The binder covered an exposed strand near the N-terminus of the addiction module toxin RelE, from an Alphaproteobacteria bacterium, together with the helices flanking it. In the starting design, the binder's second strand paired with this target strand, while its first helix reached the target's C-terminal helix.

Target sequence: MFTVVENPYFIKKASKILTDEQRIELIDFISVNYNRGDTISGSGGVKKLRFAHQTGKGKSGASRVIYLVLDQKGCVHLIDIFEKNTKENLSDADKNAMKKLTEILKK

Starting minibinder, 83 residues: QPLRALRVSGPGLAYRPTAVFNPDRNVITIQLQPYDPNDPAEVRRVRDGIEAQIRELGSDPRFAAARRELEEARAEADRLLAR

Modelled complex:
């Protein structure tokens, strides 16, 4: 089980998307399942993972979670989150920004 | 612009950690927030807050990785104060 670290932008975005219960569910899930996500090409190892977060109200709820695994530190950094149907394509600039962030976080 | 906010979290920024424990799920997380590394009074407050959190976590092996993150942040705050 890895320790989950919530980066500031993830905290901001998640507060608008997830209830506190759903955020804790995500943290619990990813602390064990951090290897299930797909690596984003050109990002320096950042991963994306689909998380279904139904609220019991029958609402469709899925988010894409953006995160980095720091194996040597035993931790996972949650970087960003967005709802599935508000998907935007990740540009080359976005991927380069992720790559720079990974260099900082791996120190 | 979601990924531009990641750039604001980039190199040279200092971050204060807050450990948050959810006992119902036996889950601990570290929440990072930026702080001004050039204000010594703020750095001291951050450092003291981290120290208090380390005491609260104690030596519980469930929290060893979280405590290590807090200890690294304390060391960074100490370096900033020594400048």
């Amino acid at each position: 089980m890895f320790t989950v670290v919530e980066n500031p932008y993830f905290i901001k975005k998640a507060s608008k998307i997830l209830t506190d219960e759903q955020r804790i569910e995500l943290i619990d899930f990813i602390s064990v399942n951090y290897n299930r996500g797909d690596t984003i090409s050109g990002s320096g190892g950042v991963k994306k993972l689909r998380f279904a977060h139904q609220t019991g109200k029958g609402k469709s709820g899925a988010s894409r979670v953006i995160y980095l695994v720091l194996d040597q530190k035993g931790c996972v950094h949650l970087i960003d989150i967005f709802e599935k149907n508000t998907k935007e394509n990740l540009s080359d600039a976005d991927k380069n920004a992720m790559k720079k962030l990974t260099e900082i976080l791996k120190k | 612009q979601p990924l531009r906010a990641l750039r604001v979290s980039g190199p040279g920024l200092a971050y204060r950690p807050t450990a948050v424990f959810n006992p119902d799920r036996n889950v601990i997380t570290i929440q990072l927030q930026p702080y001004d590394p050039n204000d010594p009074a703020e750095v001291r407050r951050v450092r003291d807050g981290i120290e208090a959190q380390i005491r609260e976590l104690g030596s519980d092996p469930r929290f060893a990785a979280a405590r290590r993150e807090l200890e690294e942040a304390r060391a960074e705050a100490d370096r900033l104060l020594a400048r």

All structures and outcomes described here were computed, by predicting each complex and assessing its interface, and none was measured. Each trial was compared with the baseline, the best design up to that point.

## Trial 1: A5E

The mutation A5E, in the binder's first helix, was predicted to be harmless but brought no gain, so it was not kept. Glutamate rested against target Tyr9 as alanine had, and its charge found no steady partner. Binder Leu6 lost contact with target Leu101 at no apparent cost.

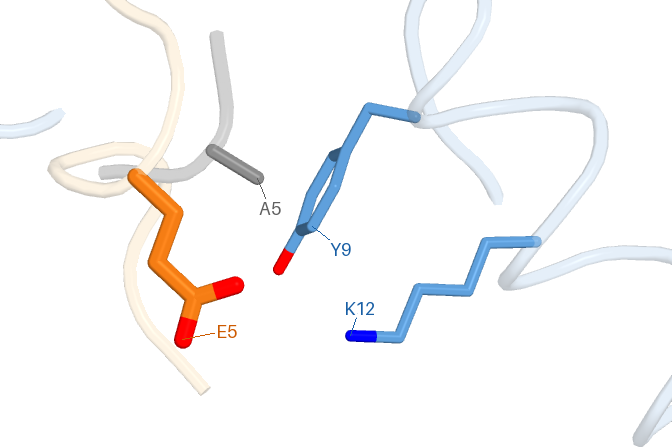
A5E is shown with target Tyr9 and Lys12, with the old side chain in gray, the new one in orange and target residues in blue. Throughout, dashed lines are the polar contacts of just the one model drawn; some don't hold up in repeat predictions, and the text doesn't count them.

## Trial 2: R7H

R7H left predicted affinity about the same, and the baseline stood. Neither arginine nor histidine at this first-helix position touched the target consistently, which probably explains the indifference, although binder Leu3 slipped off target Met98.

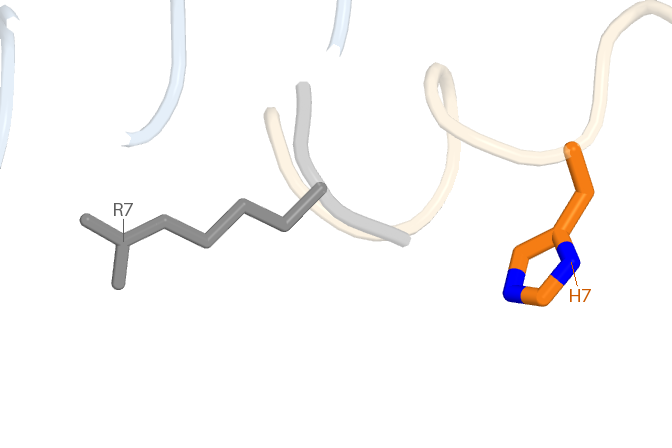
R7H is shown with the old binder laid onto the new pose and no target residue near enough to draw.

## Trial 3: L32I

L32I, in the binder's pairing strand, was strongly disfavored by the calculation. Isoleucine preserved leucine's packing against target Val5 and Pro8 and its backbone hydrogen bonding with Glu6, and also touched Asn7. However, binder Tyr15 left target Pro8, and binder Leu3 left target Met98. Branching closer to the backbone may have disturbed the surrounding fit.

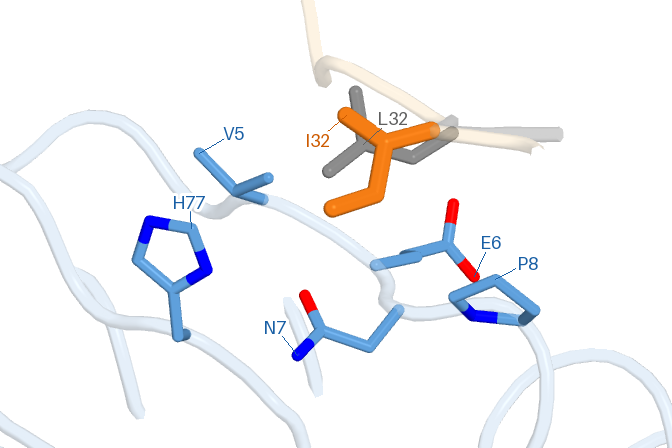
L32I is shown with target Val5, Glu6, Asn7, Pro8 and His77.

## Trial 4: P2A

With P2A, predicted affinity increased, and the variant became the baseline. Proline, at the start of the first helix, had only grazed target Tyr9 and Asp80, whereas alanine's backbone formed a hydrogen bond to target Asp94. Proline lacks an amide hydrogen, so replacing it plausibly let the helix end engage this acidic residue.

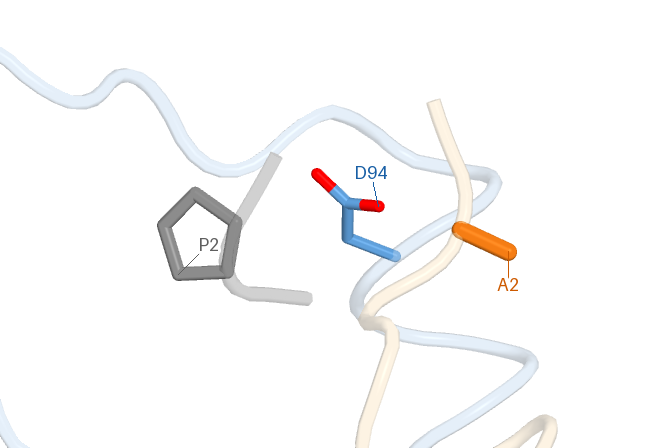
P2A is shown with target Asp94, with the old binder laid onto the new pose.

## Trial 5: T29R and F63L

The modelled interface improved with T29R and F63L, and both were carried forward. In the pairing strand, Thr29 had hydrogen-bonded to target Glu6 and the Val4 backbone. Arg29 instead formed a salt bridge with Glu6 and still lay against target Ile27, despite the nearby positive charge of target Arg23.

In a binder loop, Leu63 reached target Met1, where Phe63 had made no lasting contact. Binder Phe21 also settled against Met1, and binder Asn26 paired with the backbone of target Phe2, while some contacts with target Ile24, Glu25 and Asp28 lapsed. Neither mutation could be credited separately.

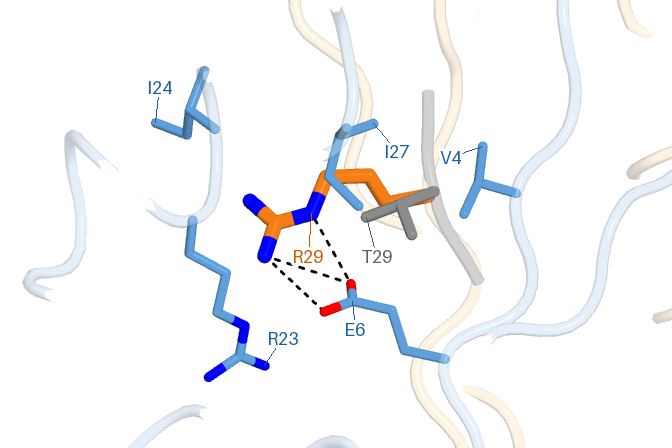
T29R is shown with target Val4, Glu6, Arg23, Ile24 and Ile27.

## Trial 6: F21V

The loop mutation F21V was predicted to be harmful and was dropped. Phenylalanine had leaned on target Met1, which valine was apparently too short to reach. A new contact between binder Val8 and target Leu101 did not make up the difference.

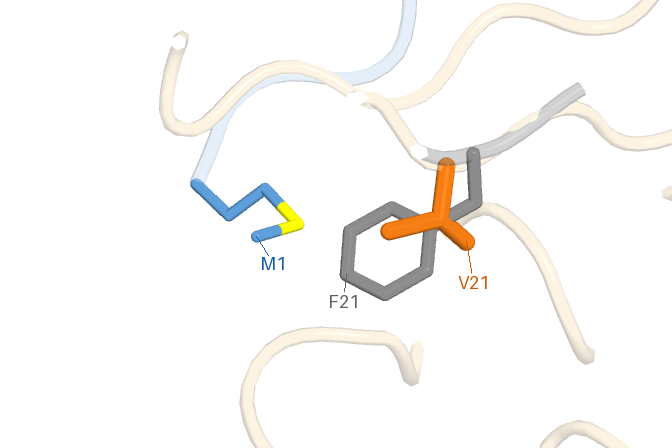
F21V is shown with target Met1.

## Trial 7: A5P, L32M and A65M

Together, A5P, L32M and A65M caused a large decrease in predicted affinity. Pro5 still touched target Tyr9, and Met32 retained target Val5, Glu6 and Pro8 but lost Asn7. In the third helix, Met65 packed against target Thr3, Lys73 and Cys75, a surface alanine had hardly reached. Meanwhile, binder Pro34 and Leu63 lost target Pro8 and Met1, respectively. Proline may have strained the first helix, but its effect was not isolated.

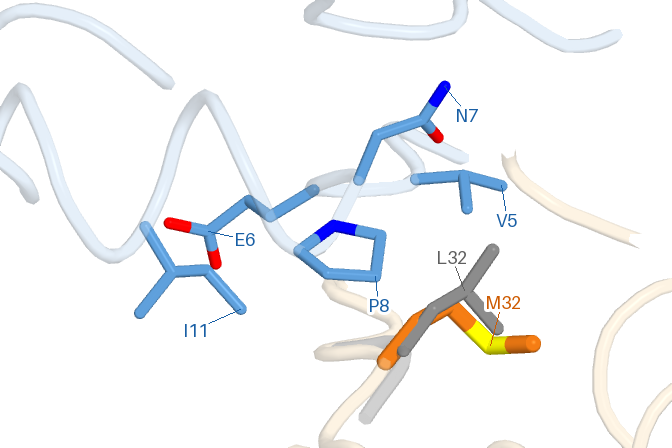
L32M is shown with target Val5, Glu6, Asn7, Pro8 and Ile11.

## Trial 8: I28T

The I28T variant was predicted to bind more weakly. In the pairing strand, Ile28 had covered target Met1 and Thr3 while its backbone bonded to target Phe2 and Val4. Threonine kept only the Thr3 and Val4 interactions, and binder Arg62 also lost Met1. The smaller, more polar side chain seemed to let this end of the pairing fray.

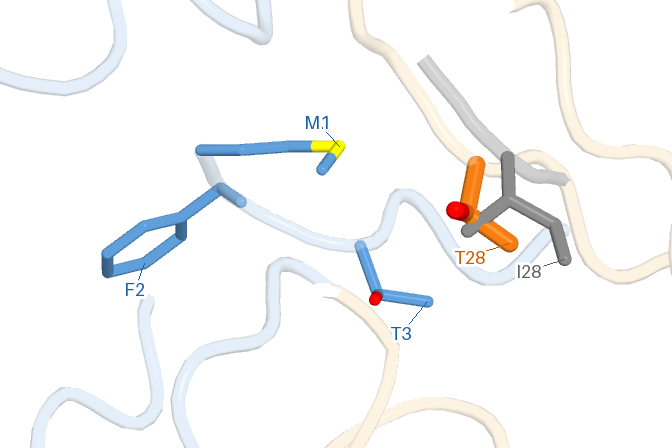
I28T is shown with target Met1, Phe2 and Thr3.

## Trial 9: R25L, I28T and L63M

When I28T was combined with the loop mutations R25L and L63M, the modelled interface deteriorated sharply. Arg25 had touched target Ile24 and formed a salt bridge with Asp28, whereas leucine merely rested against Asp28. Thr28 kept its backbone pairing but lost its packing, and Met63 gave up leucine's contact with target Met1. The loop changes probably compounded the cost of I28T.

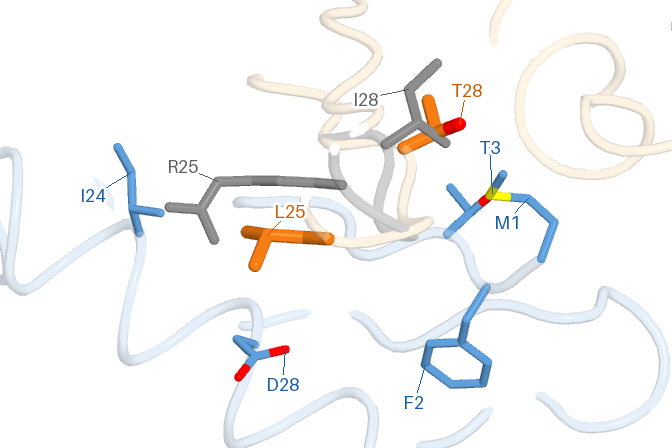
I28T and R25L are shown with target Met1, Phe2, Thr3, Ile24 and Asp28.

## Trial 10: F21R, N26D and L63F

The loop mutations F21R, N26D and L63F were heavily disfavored by the calculation. Neither Arg21 nor Phe63 maintained the earlier packing against target Met1, and Asp26 only brushed it, abandoning asparagine's backbone pairing with target Phe2. Binder Ile28 lost both of those target residues too. New charges may have been poorly suited to this nonpolar corner, though the reversion at position 63 could also have contributed.

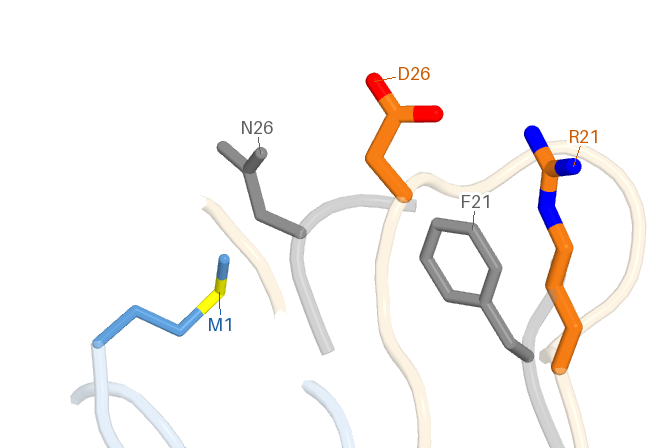
N26D and F21R are shown with target Met1.

## Trial 11: I30T, A65Q and A66K

I30T, A65Q and A66K were predicted to be very harmful as a set. The binder could not be placed reliably, so its new contacts were unknown. In the baseline, Ile30 had packed against target Val5 and paired with Val4 and Glu6, while the two third-helix alanines scarcely met the target. Losing a hydrophobic side chain in mid-strand was a plausible but untested cause.

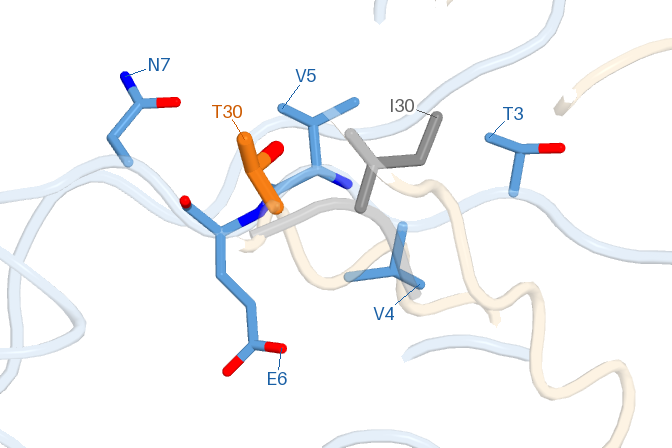
I30T is shown with target Thr3, Val4, Val5, Glu6 and Asn7, with the variant laid onto the earlier design's pose.

## Trial 12: V8L and I28T

With V8L and I28T, predicted affinity decreased, leaving the trial 5 design as the baseline. Leu8, in the first helix, touched target Pro8 as valine had. Thr28 lost target Met1 and Phe2, and binder Phe21 and Asn26 also let go of that end of the target. The resemblance to trial 8 suggested that I28T was mainly responsible.

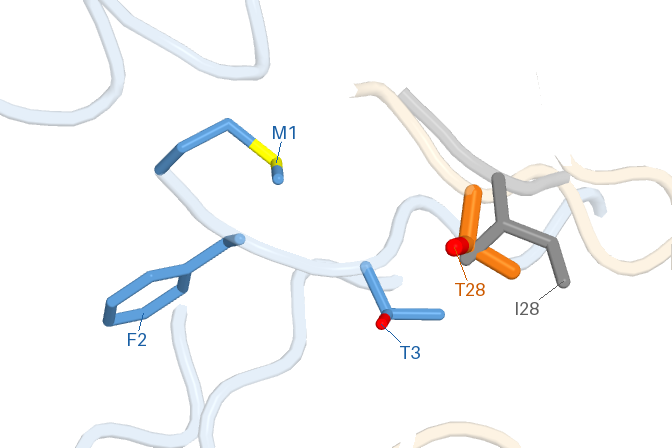
I28T is shown beside target Met1, Phe2 and Thr3.

## Trial 13: A2F, E69K and A73L

The variant carrying A2F, E69K and A73L was predicted to bind more tightly and became the baseline. Binder Ala2 had by then no steady contact. Phenylalanine in its place nestled among target Ile79, Asp94, Ala97, Met98 and Leu101, with a backbone hydrogen bond to Asp94.

In the third helix, Lys69 kept glutamate's contact with target Val5 and added a hydrogen bond to target His77, though it lay near the like charge of target Lys73. Binder position 73 remained out of contact. Filling a largely hydrophobic patch with an aromatic ring was a reasonable explanation, but A2F was never tried alone.

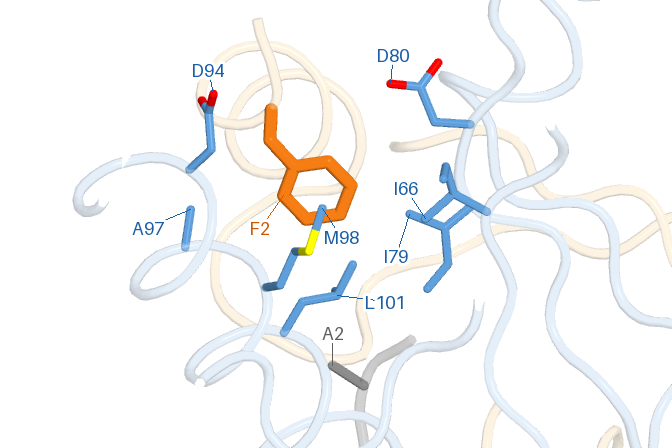
A2F is shown with target Ile66, Ile79, Asp80, Asp94, Ala97, Met98 and Leu101, with the old binder laid onto the new pose.

## Trial 14: I28Y

I28Y made predicted affinity decrease steeply. Tyrosine still touched target Met1 and paired with Val4, but lost target Thr3 and the backbone bond to target Phe2. Farther away, the first helix's contacts shifted, with binder Phe2 leaving target Ile79 and Ala97. The ring was probably too bulky for a site that isoleucine fitted.

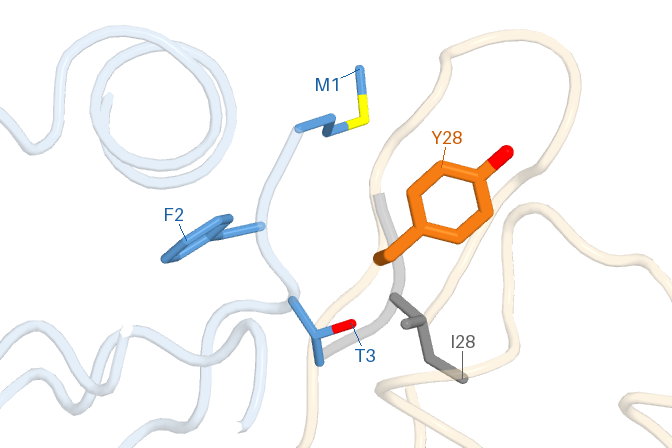
I28Y is shown with target Met1, Phe2 and Thr3.

## Trial 15: L13V, I28T and Q31E

Under L13V, I28T and Q31E, the modelled interface deteriorated greatly. Val13, in a loop, lost only a glancing contact with target Ile104, while Thr28 retained nothing but its pairing with target Val4. Gln31 had hydrogen-bonded to target Glu6, and glutamate put a negative charge beside it. Repulsion may have added to the cost of I28T, despite Glu31's new salt bridge with target Arg23 and packing against target Ile11.

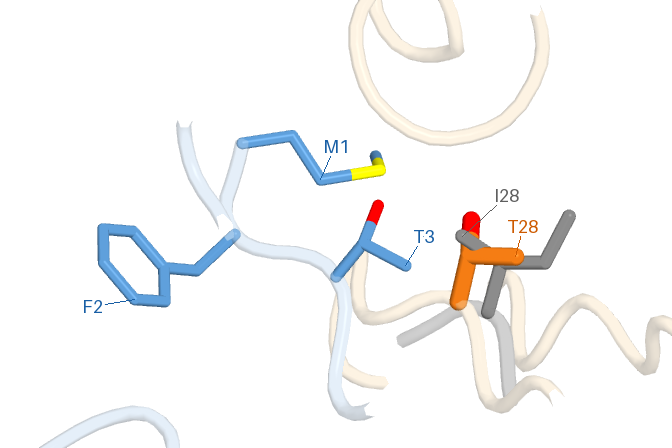
I28T is shown next to target Met1, Phe2 and Thr3.

## Trial 16: F2H and R4W

F2H and R4W together left predicted affinity essentially unchanged and were not adopted. His2 kept only phenylalanine's packing against target Asp94. Trp4, however, reached target Ile79, Ala97 and Met98 as well as Tyr9, which arginine had already touched. One ring on the first helix appeared to take over much of the patch vacated by another.

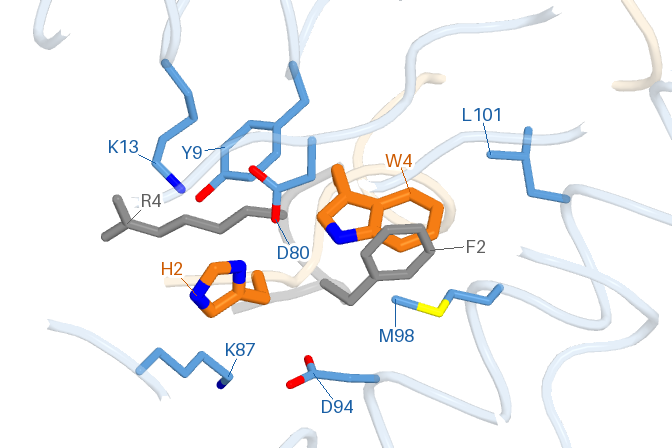
F2H and R4W are shown with target Tyr9, Lys13, Asp80, Lys87, Asp94, Met98 and Leu101.

## The resulting design

The best design came from trial 13 and was predicted to bind far more tightly than the start, with a confidently modelled interface. Its net mutations were P2F, T29R, F63L, E69K and A73L.

Final sequence: QFLRALRVSGPGLAYRPTAVFNPDRNVIRIQLQPYDPNDPAEVRRVRDGIEAQIRELGSDPRLAAARRKLEELRAEADRLLAR

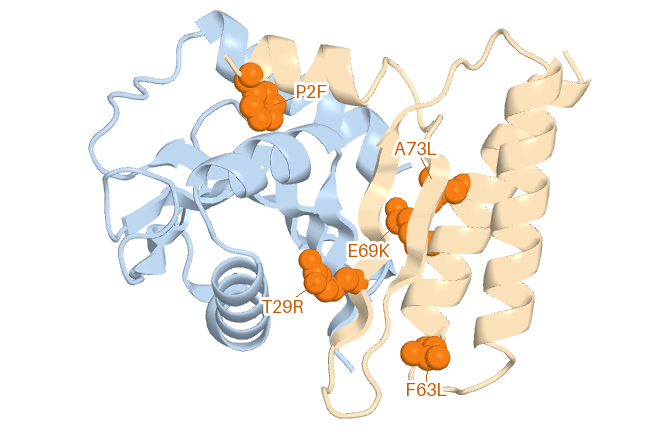
The whole final complex is shown with the target in pale blue, the binder in pale orange and side chains that differ from the start as orange spheres.

The predictions favored a binder strand paired with target Phe2, Val4 and Glu6 and carrying closely fitted aliphatic side chains: Ile28, Ile30 and Leu32. On the strand's other face, binder Arg29 and Gln31 complemented target Glu6, and binder Arg25 met target Asp28 nearby. The favored designs also surrounded target Met1 with the binder's nonpolar Phe21, Ile28 and Leu63. They placed a large aromatic side chain, from binder position 2 or possibly 4, on the patch around target Ile79 and Met98.

The calculation disfavored proline at binder position 2, a small side chain at 21, threonine or tyrosine at 28, and isoleucine at 32. Less certainly, because these came only in combinations, it argued against a polar residue at 30, an acid at 31, new charges around target Met1, loss of binder Arg25 and proline within the first helix.